The target is a metal-dependent hydrolase from Armatimonadota.

Target sequence: MMVSVHAAVGAGVGARAKRPGAALAAGVISHLLCDLAPHRDYALPIEAPLALAVFLYLVGRYGPRSPQFWGAVGAVLPDAENALVIAGAFPQEKTIFPTHNEAAPWFLGHGRKVRSPLPQIILAALALWLAEKGRAM

Starting minibinder sequence: DAIVDRLVRLALIYVKNTMINVKKREKDDDEDDEEKREYYRITKVILKLNLIALRELLKRYDNDDAKETIKMIIKILRRI

The predicted pose of the binder on its target:
Amino acid sequence: MMVSVHAAVGAGVGARAKRPGAALAAGVISHLLCDLAPHRDYALPIEAPLALAVFLYLVGRYGPRSPQFWGAVGAVLPDAENALVIAGAFPQEKTIFPTHNEAAPWFLGHGRKVRSPLPQIILAALALWLAEKGRAM
Amino acid sequence: DAIVDRLVRLALIYVKNTMINVKKREKDDDEDDEEKREYYRITKVILKLNLIALRELLKRYDNDDAKETIKMIIKILRRI
């Protein structure tokens, strides 16, 4: 799933957490679930700055110590291994996240590629709405 | 504060560089390539999203140099 959508979903689920560590963990778990859903991915020049916009929004609205922000951080962390593979610093066959390495015995699957980004946009909008509803405390 | 400053710096670099690329495209681009047109449209949307997010962030985190830079970029972007 797009990195920006992962960040938005992480913020939504993270907003439910009482502590930053719990928000981060919820974000990581949300990454797994989102990777199983049908989705569209874009190249890094599109995904990276879109994720940046989401993080700017989260920091500006909730602050860098918020459960929304830490949930978003957790949700994008699993893609760090993919970023290293793209940069040439890490071999694909050594990726460990359950939805990233088809050759691994612990591979859980990965969602089908679809052409439309609309389901992901709707999911991100809902997730950000849920992040706002969790702001009350 | 270090996290906020790093994000603002990254966003300003992105916005400045992307503005240059968008202006080049409008001058020299071949409009026959449908894939390039889609990329260009998406890039404009992302540029606007980053500018909006930066403006909101800077309401709470004072940075005069960043505010002036964003004002200039928004002014130029309105002409595009």

All structures and binding outcomes described here were computed rather than measured.

The first candidate carried the binder mutations L7W, V8D and L54V, and was predicted to bind far more weakly than its parent, the starting design. In the parent, L7 on helix 1 rested against target V59, while V8 grazed target L56 and L54 on helix 2 packed against it. The candidate could not be placed reliably on the target, so its contacts were unknown. Adding a charge and shortening a side chain beside target L56 may have spoiled the hydrophobic packing, but no mutation could be blamed individually. The parent was kept.

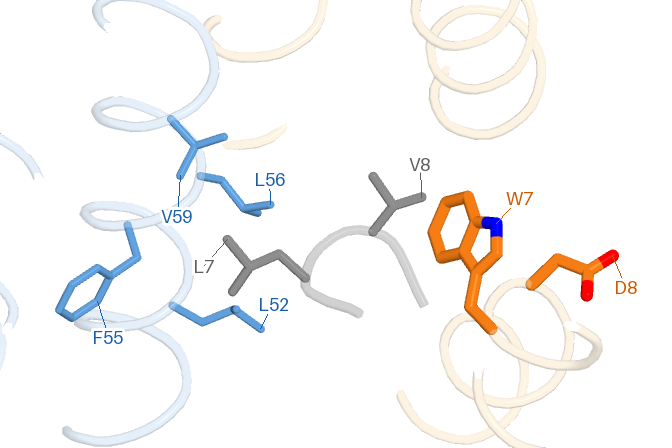
L7W and V8D are overlaid on the parent's pose near target L52, F55, L56 and V59, with old side chains gray, new ones orange and target residues blue. Here and below, any dashes link polar atoms that lie close in one sampled model; a bond that most other predictions lack is treated as absent in the text.

Combining A11G with L54Y also made predicted binding far weaker. Both original side chains had packed against target L56, one from helix 1 and one from helix 2. No dependable complex emerged, but glycine removes a methyl group and tends to loosen a helix, and tyrosine may have been too bulky for the space leucine filled.

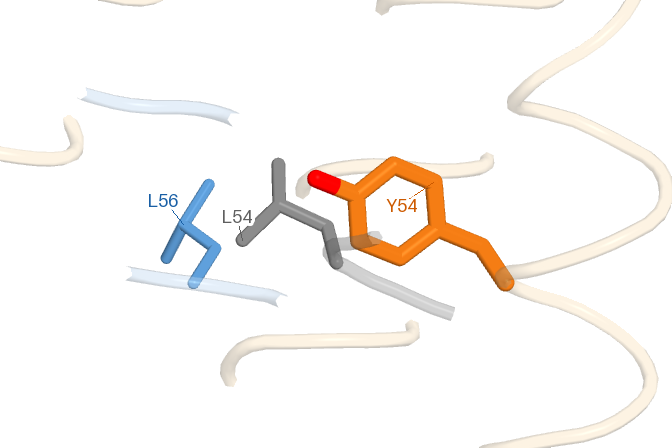
L54Y is overlaid on the parent's pose beside target L56.

With A11R, Y39P and N50D, predicted binding was again far weaker. In the parent, A11 touched target L56, Y39 lay against target I46, and N50 hydrogen-bonded to the backbone of target P49 while contacting target A53. The new arrangement was uncertain, and each mutation had a plausible cost. Arginine brings charge to a nonpolar patch, proline could disrupt helix 2, and aspartate lacks the amide that lets asparagine donate a hydrogen bond to a backbone carbonyl.

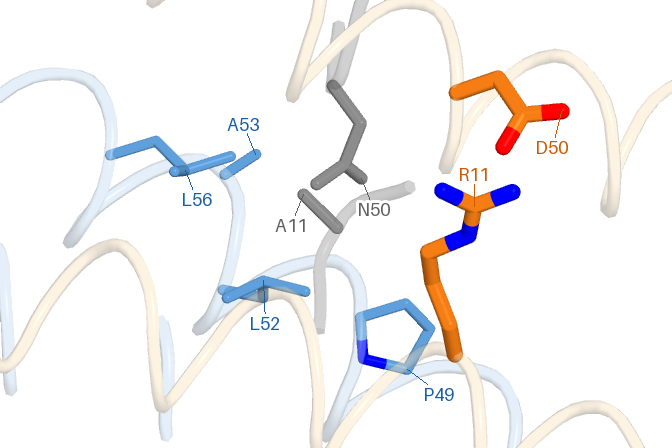
N50D and A11R are overlaid on the parent's pose near target P49, L52, A53 and L56.

The candidate bearing L7V, A11M and R60D was predicted to bind much more weakly, and its position on the target was unresolved. Valine shortened the side chain that had reached target V59, and methionine enlarged the one beside target L56. Binder R60, at the end of helix 2, had hydrogen-bonded to the backbone of target G60 and R61, close to the like charge of target R135. Aspartate would remove that repulsion but could not donate those bonds.

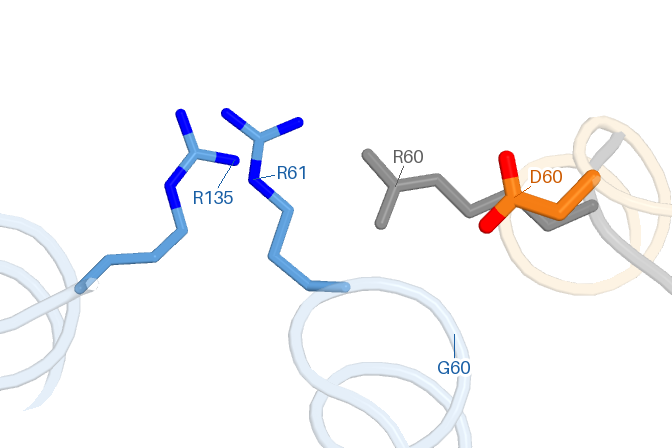
R60D is shown with target G60, R61 and R135.

V8A, L10M and K71R together made predicted binding far stronger, and this candidate became the parent. The contacts at these positions did not explain the gain. A8 brushed target L56 as valine had, M10 packed against target L52 as leucine had, and position 71 on helix 3 made no lasting contact before or after. Flexible methionine may have fitted better, or alanine may have steadied helix 1, but the effects were not separated.

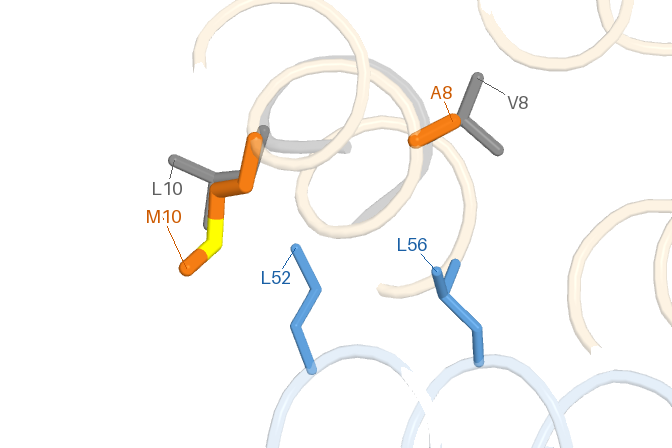
L10M and V8A are shown with target L52 and L56.

Introducing L7A, A8L and Y61D into the new parent gave weaker predicted binding, and the mutations were dropped. L7 had nestled among target L52, F55 and V59, whereas A7 only skimmed target L52 and L56. L8 packed against target L56, but D61 gave up the loop tyrosine's light contacts with target V59, G63 and P64. Elsewhere, binder V4 and E56 gained contacts with target V59 and G60, respectively, while I3 lost target P64 and F69, and M10 lost target L52. This pattern suggested that helix 1 had shifted into a poorer fit.

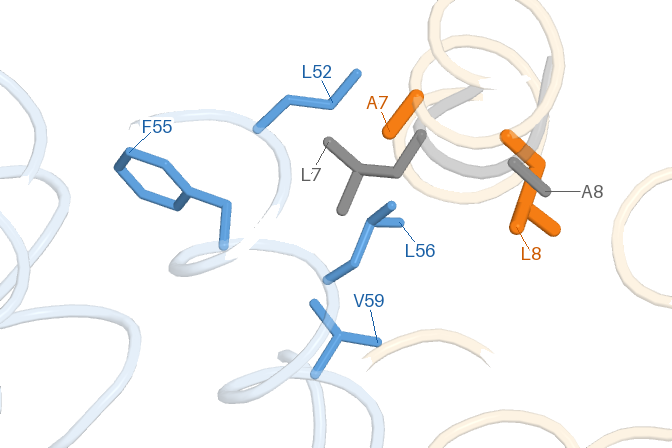
L7A and A8L are shown with target L52, F55, L56 and V59.

A candidate with I3L and A11G was predicted to bind far more weakly. In the parent, I3 near the start of helix 1 packed against target P64 and F69, and A11 lightly touched target L52 and L56. No reliable structure showed what replaced these contacts. A11G had now appeared in two heavy losses, consistent with glycine weakening the helix, although it had company both times.

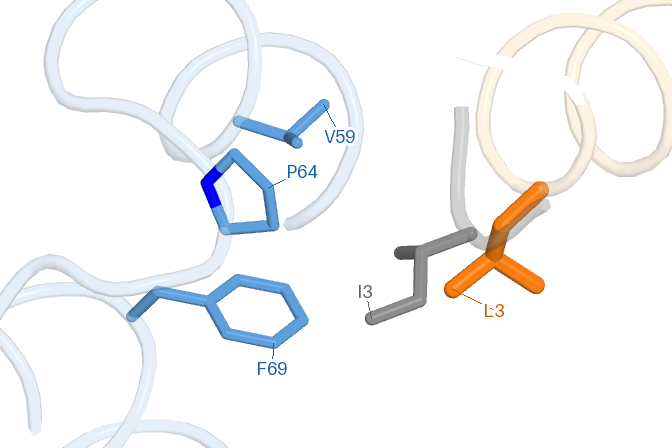
I3L is overlaid on the parent's pose near target V59, P64 and F69.

E56D and R60T, both on helix 2, left predicted binding much weaker. The parent's E56 had lain against target Y57 and R61, forming a salt bridge with the arginine. Aspartate keeps the charge but is one methylene shorter, so it may have fallen out of reach. Threonine, short and branched, may likewise have missed the target backbone that R60 had bonded to. The modelled complex was too uncertain to confirm either idea.

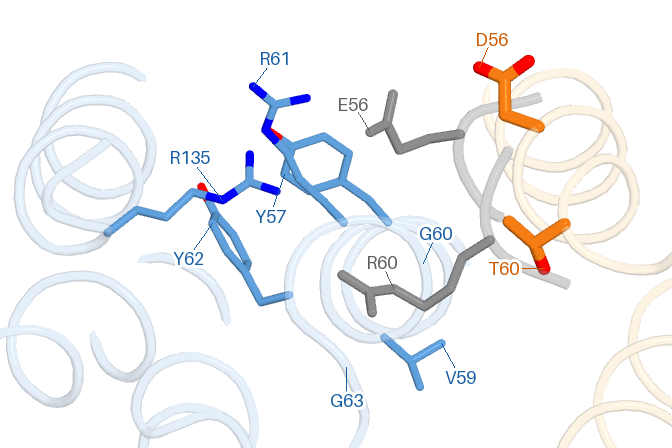
R60T and E56D are shown with target Y57, G60, R61 and R135.

When I3M and M10L were combined with E56D, predicted binding was far weaker, with no settled placement. These mutations altered the side chain against target P64 and F69, restored the original leucine beside target L52, and again shortened the partner of target R61. The recurrence of E56D suggested, without proving, that the salt bridge needed glutamate's length.

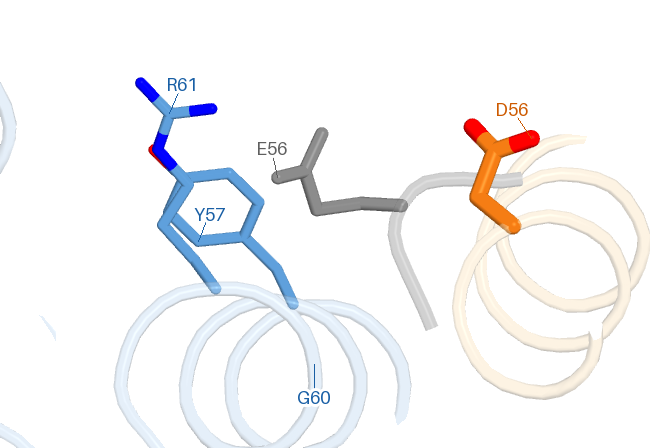
E56D is shown with target Y57, G60 and R61.

The next candidate, carrying A8I, Y14V and R60Y, was predicted to bind much more weakly. In the parent, A8 grazed target L56, and Y14 on helix 1 packed against target P49. Aromatic rings pair well with proline, and valine would offer it much less surface. A rigid tyrosine at position 60 might also have been poorly placed to bond with the target backbone. The new contacts could not be established.

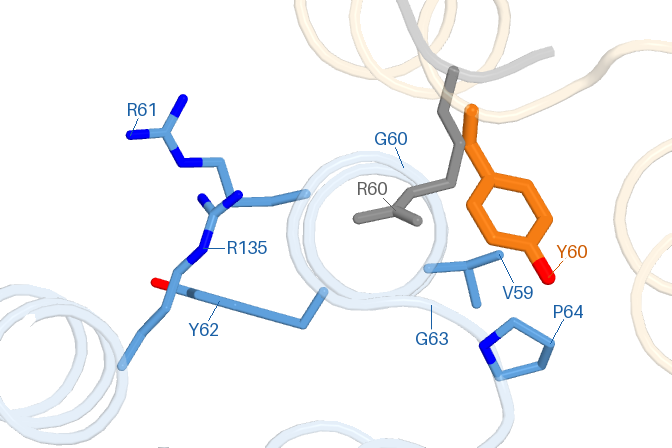
R60Y is shown with target G60, R61, P64 and R135.

A8E, L54P and E56Y produced far weaker predicted binding and no trustworthy complex. Glutamate put a charge where A8 had brushed target L56, and tyrosine could not retain the salt bridge to target R61. Proline replaced a leucine that packed against target L56 and, lacking a backbone amide hydrogen, probably distorted helix 2.

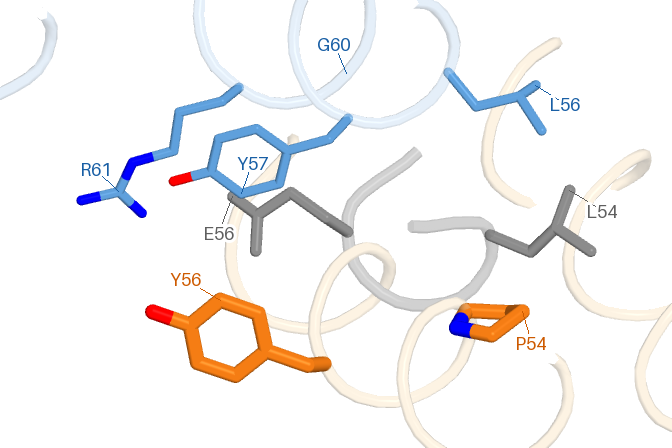
E56Y and L54P are overlaid on the parent's pose near target L56, Y57, G60 and R61.

With L58D and R60N, the binder was predicted to bind more tightly, and both mutations passed into the parent. Position 58 on helix 2 had no persistent target contact in either form. N60 kept the hydrogen bond to the backbone of target G60, lost the one to target R61, and no longer set a positive charge near target R135. A neutral amide may have relieved repulsion while donating a hydrogen bond with a geometry that aspartate, threonine and tyrosine could not supply. A contribution from L58D could not be excluded.

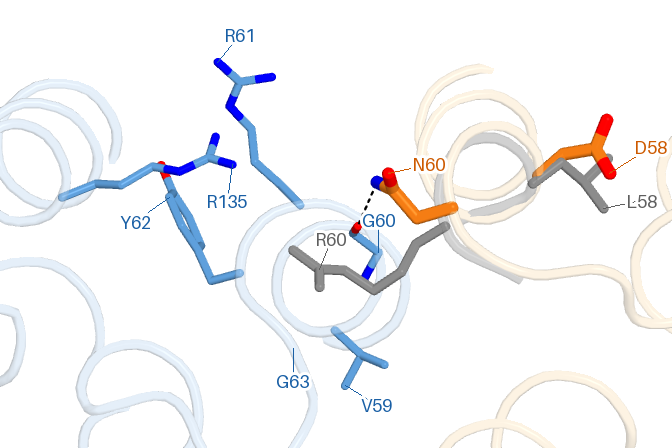
R60N and L58D are shown with target G60, R61 and R135.

The helix 2 mutations I42T, K44R and L49A left predicted binding about the same and were not retained. T42 packed against target I46 as isoleucine had, A49 preserved leucine's faint contact with target L50 and A53, and position 44 remained without a steady partner. This part of the interface appeared to tolerate smaller side chains at binder positions 42 and 49.

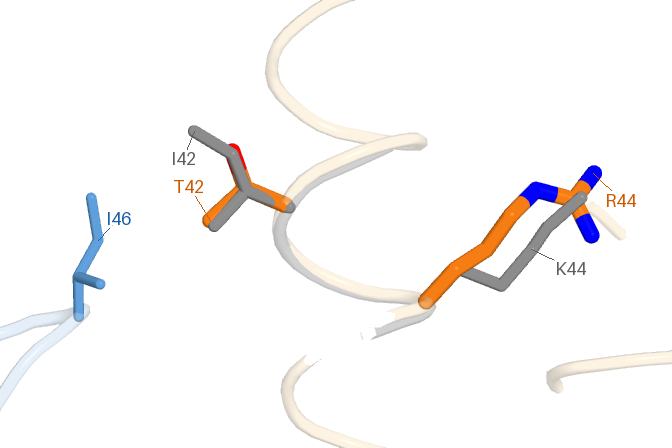
I42T and K44R are shown with target I46.

Pairing L7I with L57R made predicted binding far weaker. In the parent, L7 contacted target F55 and V59, and L57 on helix 2 contacted target V59 and G60, so the two helices converged on the same valine. The candidate had no well-defined binding mode. Arginine may have forced a charge into this hydrophobic cluster, and isoleucine, which branches closer to the backbone than leucine, may have fitted it poorly.

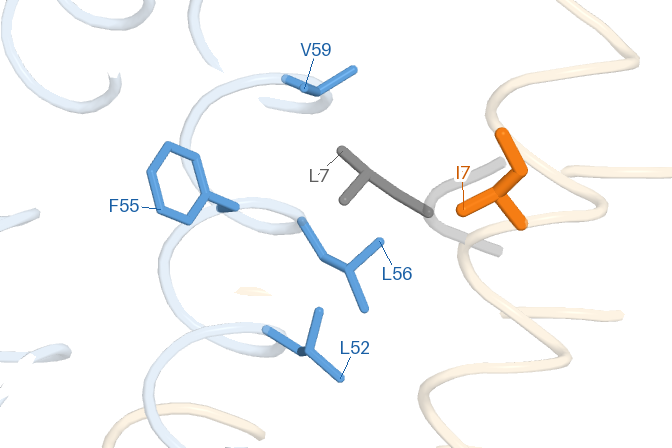
L7I is shown with target L52, F55, L56 and V59.

A candidate containing I3L, L7W and I46W was predicted to bind about as tightly as the parent, which was kept. W7 retained leucine's contacts with target F55 and V59 and also reached target L52 and F69. L3 held target P64 but lost F69, while W46 on helix 2 held target P49 but lost target I46 and L50. Binder V4, A11 and Y14 gained packing against target P64, L56 and L52, respectively, as M10 left target L52 and L57 left target V59. Gains and losses apparently balanced. Tryptophan could thus be accommodated at position 7, which shifted suspicion in the first candidate toward V8D or L54V.

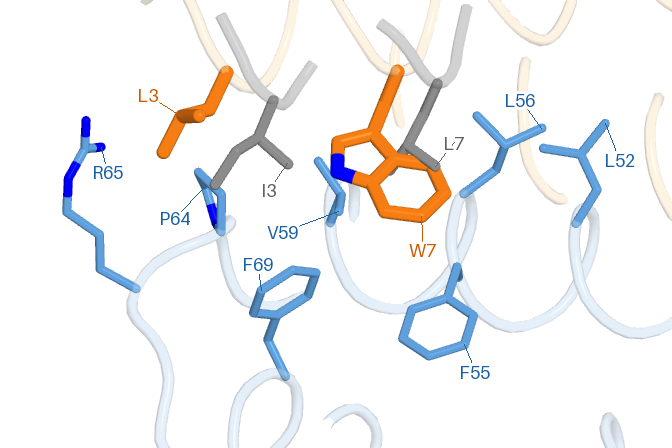
L7W and I3L are shown with target L52, F55, V59, P64 and F69.

After A8V, L12F and E68K, predicted binding was essentially unchanged, and the parent again stood. V8 grazed target L56 just as alanine had, and neither position 12 on helix 1 nor position 68 on helix 3 engaged the target steadily. Binder Y61 gained a contact with target G60, while L57 lost one with target V59. The harmless return of valine hinted that V8A was not the main source of the earlier large gain.

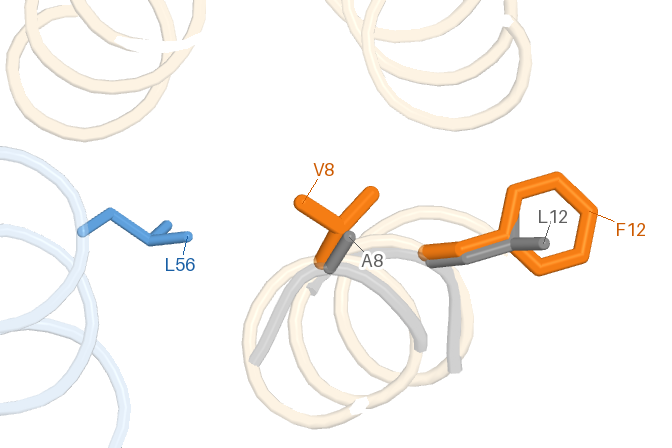
A8V and L12F are shown with target L56.

I3L, A11S and A53R gave much weaker predicted binding, with no dependable placement. Binder A53 on helix 2 had fitted against target A53, L56 and Y57, where a long, charged arginine would probably be crowded. Serine added a polar group where A11 had skimmed target L52 and L56. I3L, beside target P64 and F69, seemed the least likely cause, having been tolerated in another combination.

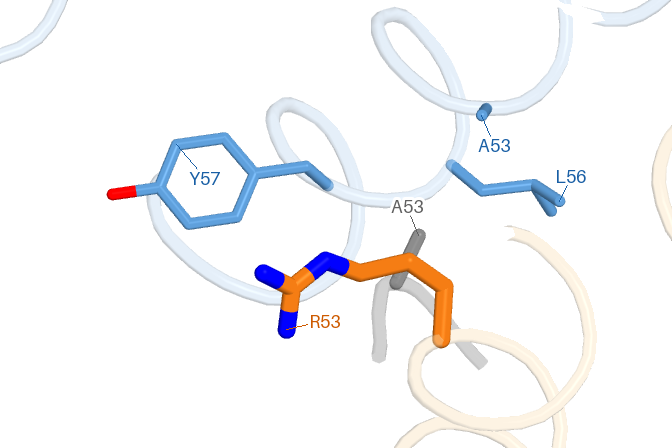
Binder A53R is shown with target A53, L56 and Y57.

The best design overall carried V8A, L10M, L58D, R60N and K71R. It was predicted to bind far more tightly than the starting design, and its interface was modelled with confidence.

Final sequence: DAIVDRLARMALIYVKNTMINVKKREKDDDEDDEEKREYYRITKVILKLNLIALRELDKNYDNDDAKETIRMIIKILRRI

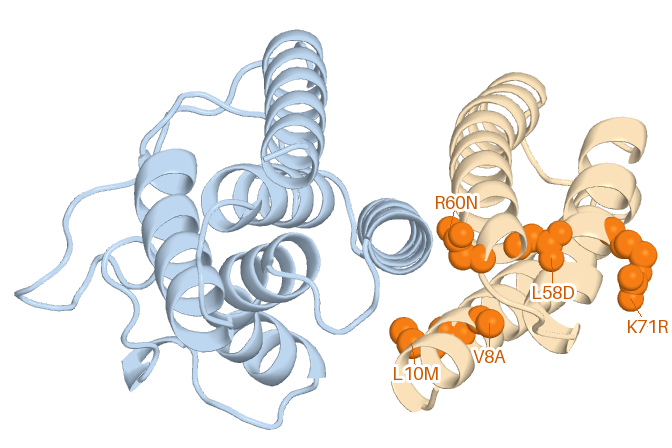
The final complex is shown with the target pale blue, the binder pale orange and the side chains that differ from the start as orange spheres.

The predictions favored a binder that laid two largely hydrophobic helices along the target's helical surface. On helix 1, I3 met target P64 and F69, L7 met target F55 and V59, M10 met target L52, and aromatic Y14 met target P49. On helix 2, I42 and I46 covered target I46, L54 met target L56, and L57 met target V59 and G60. Small alanines appeared to suit binder positions 11 and 53, whereas position 7 accepted leucine or, in one combination, tryptophan. The favored polar groups had specific partners: N50 and N60 hydrogen-bonded to the backbone of target P49 and G60, and acidic D1 and E56 formed salt bridges with target R65 and R61.

The predictions disfavored candidates that put charge beside target L56 or V59, introduced glycine or proline into the contacting helices, replaced A11 or L54, or shortened L7 or E56. Near target R135, they leaned toward a neutral amide over arginine at binder position 60. Because every candidate combined mutations, these preferences remained inferences about the individual positions.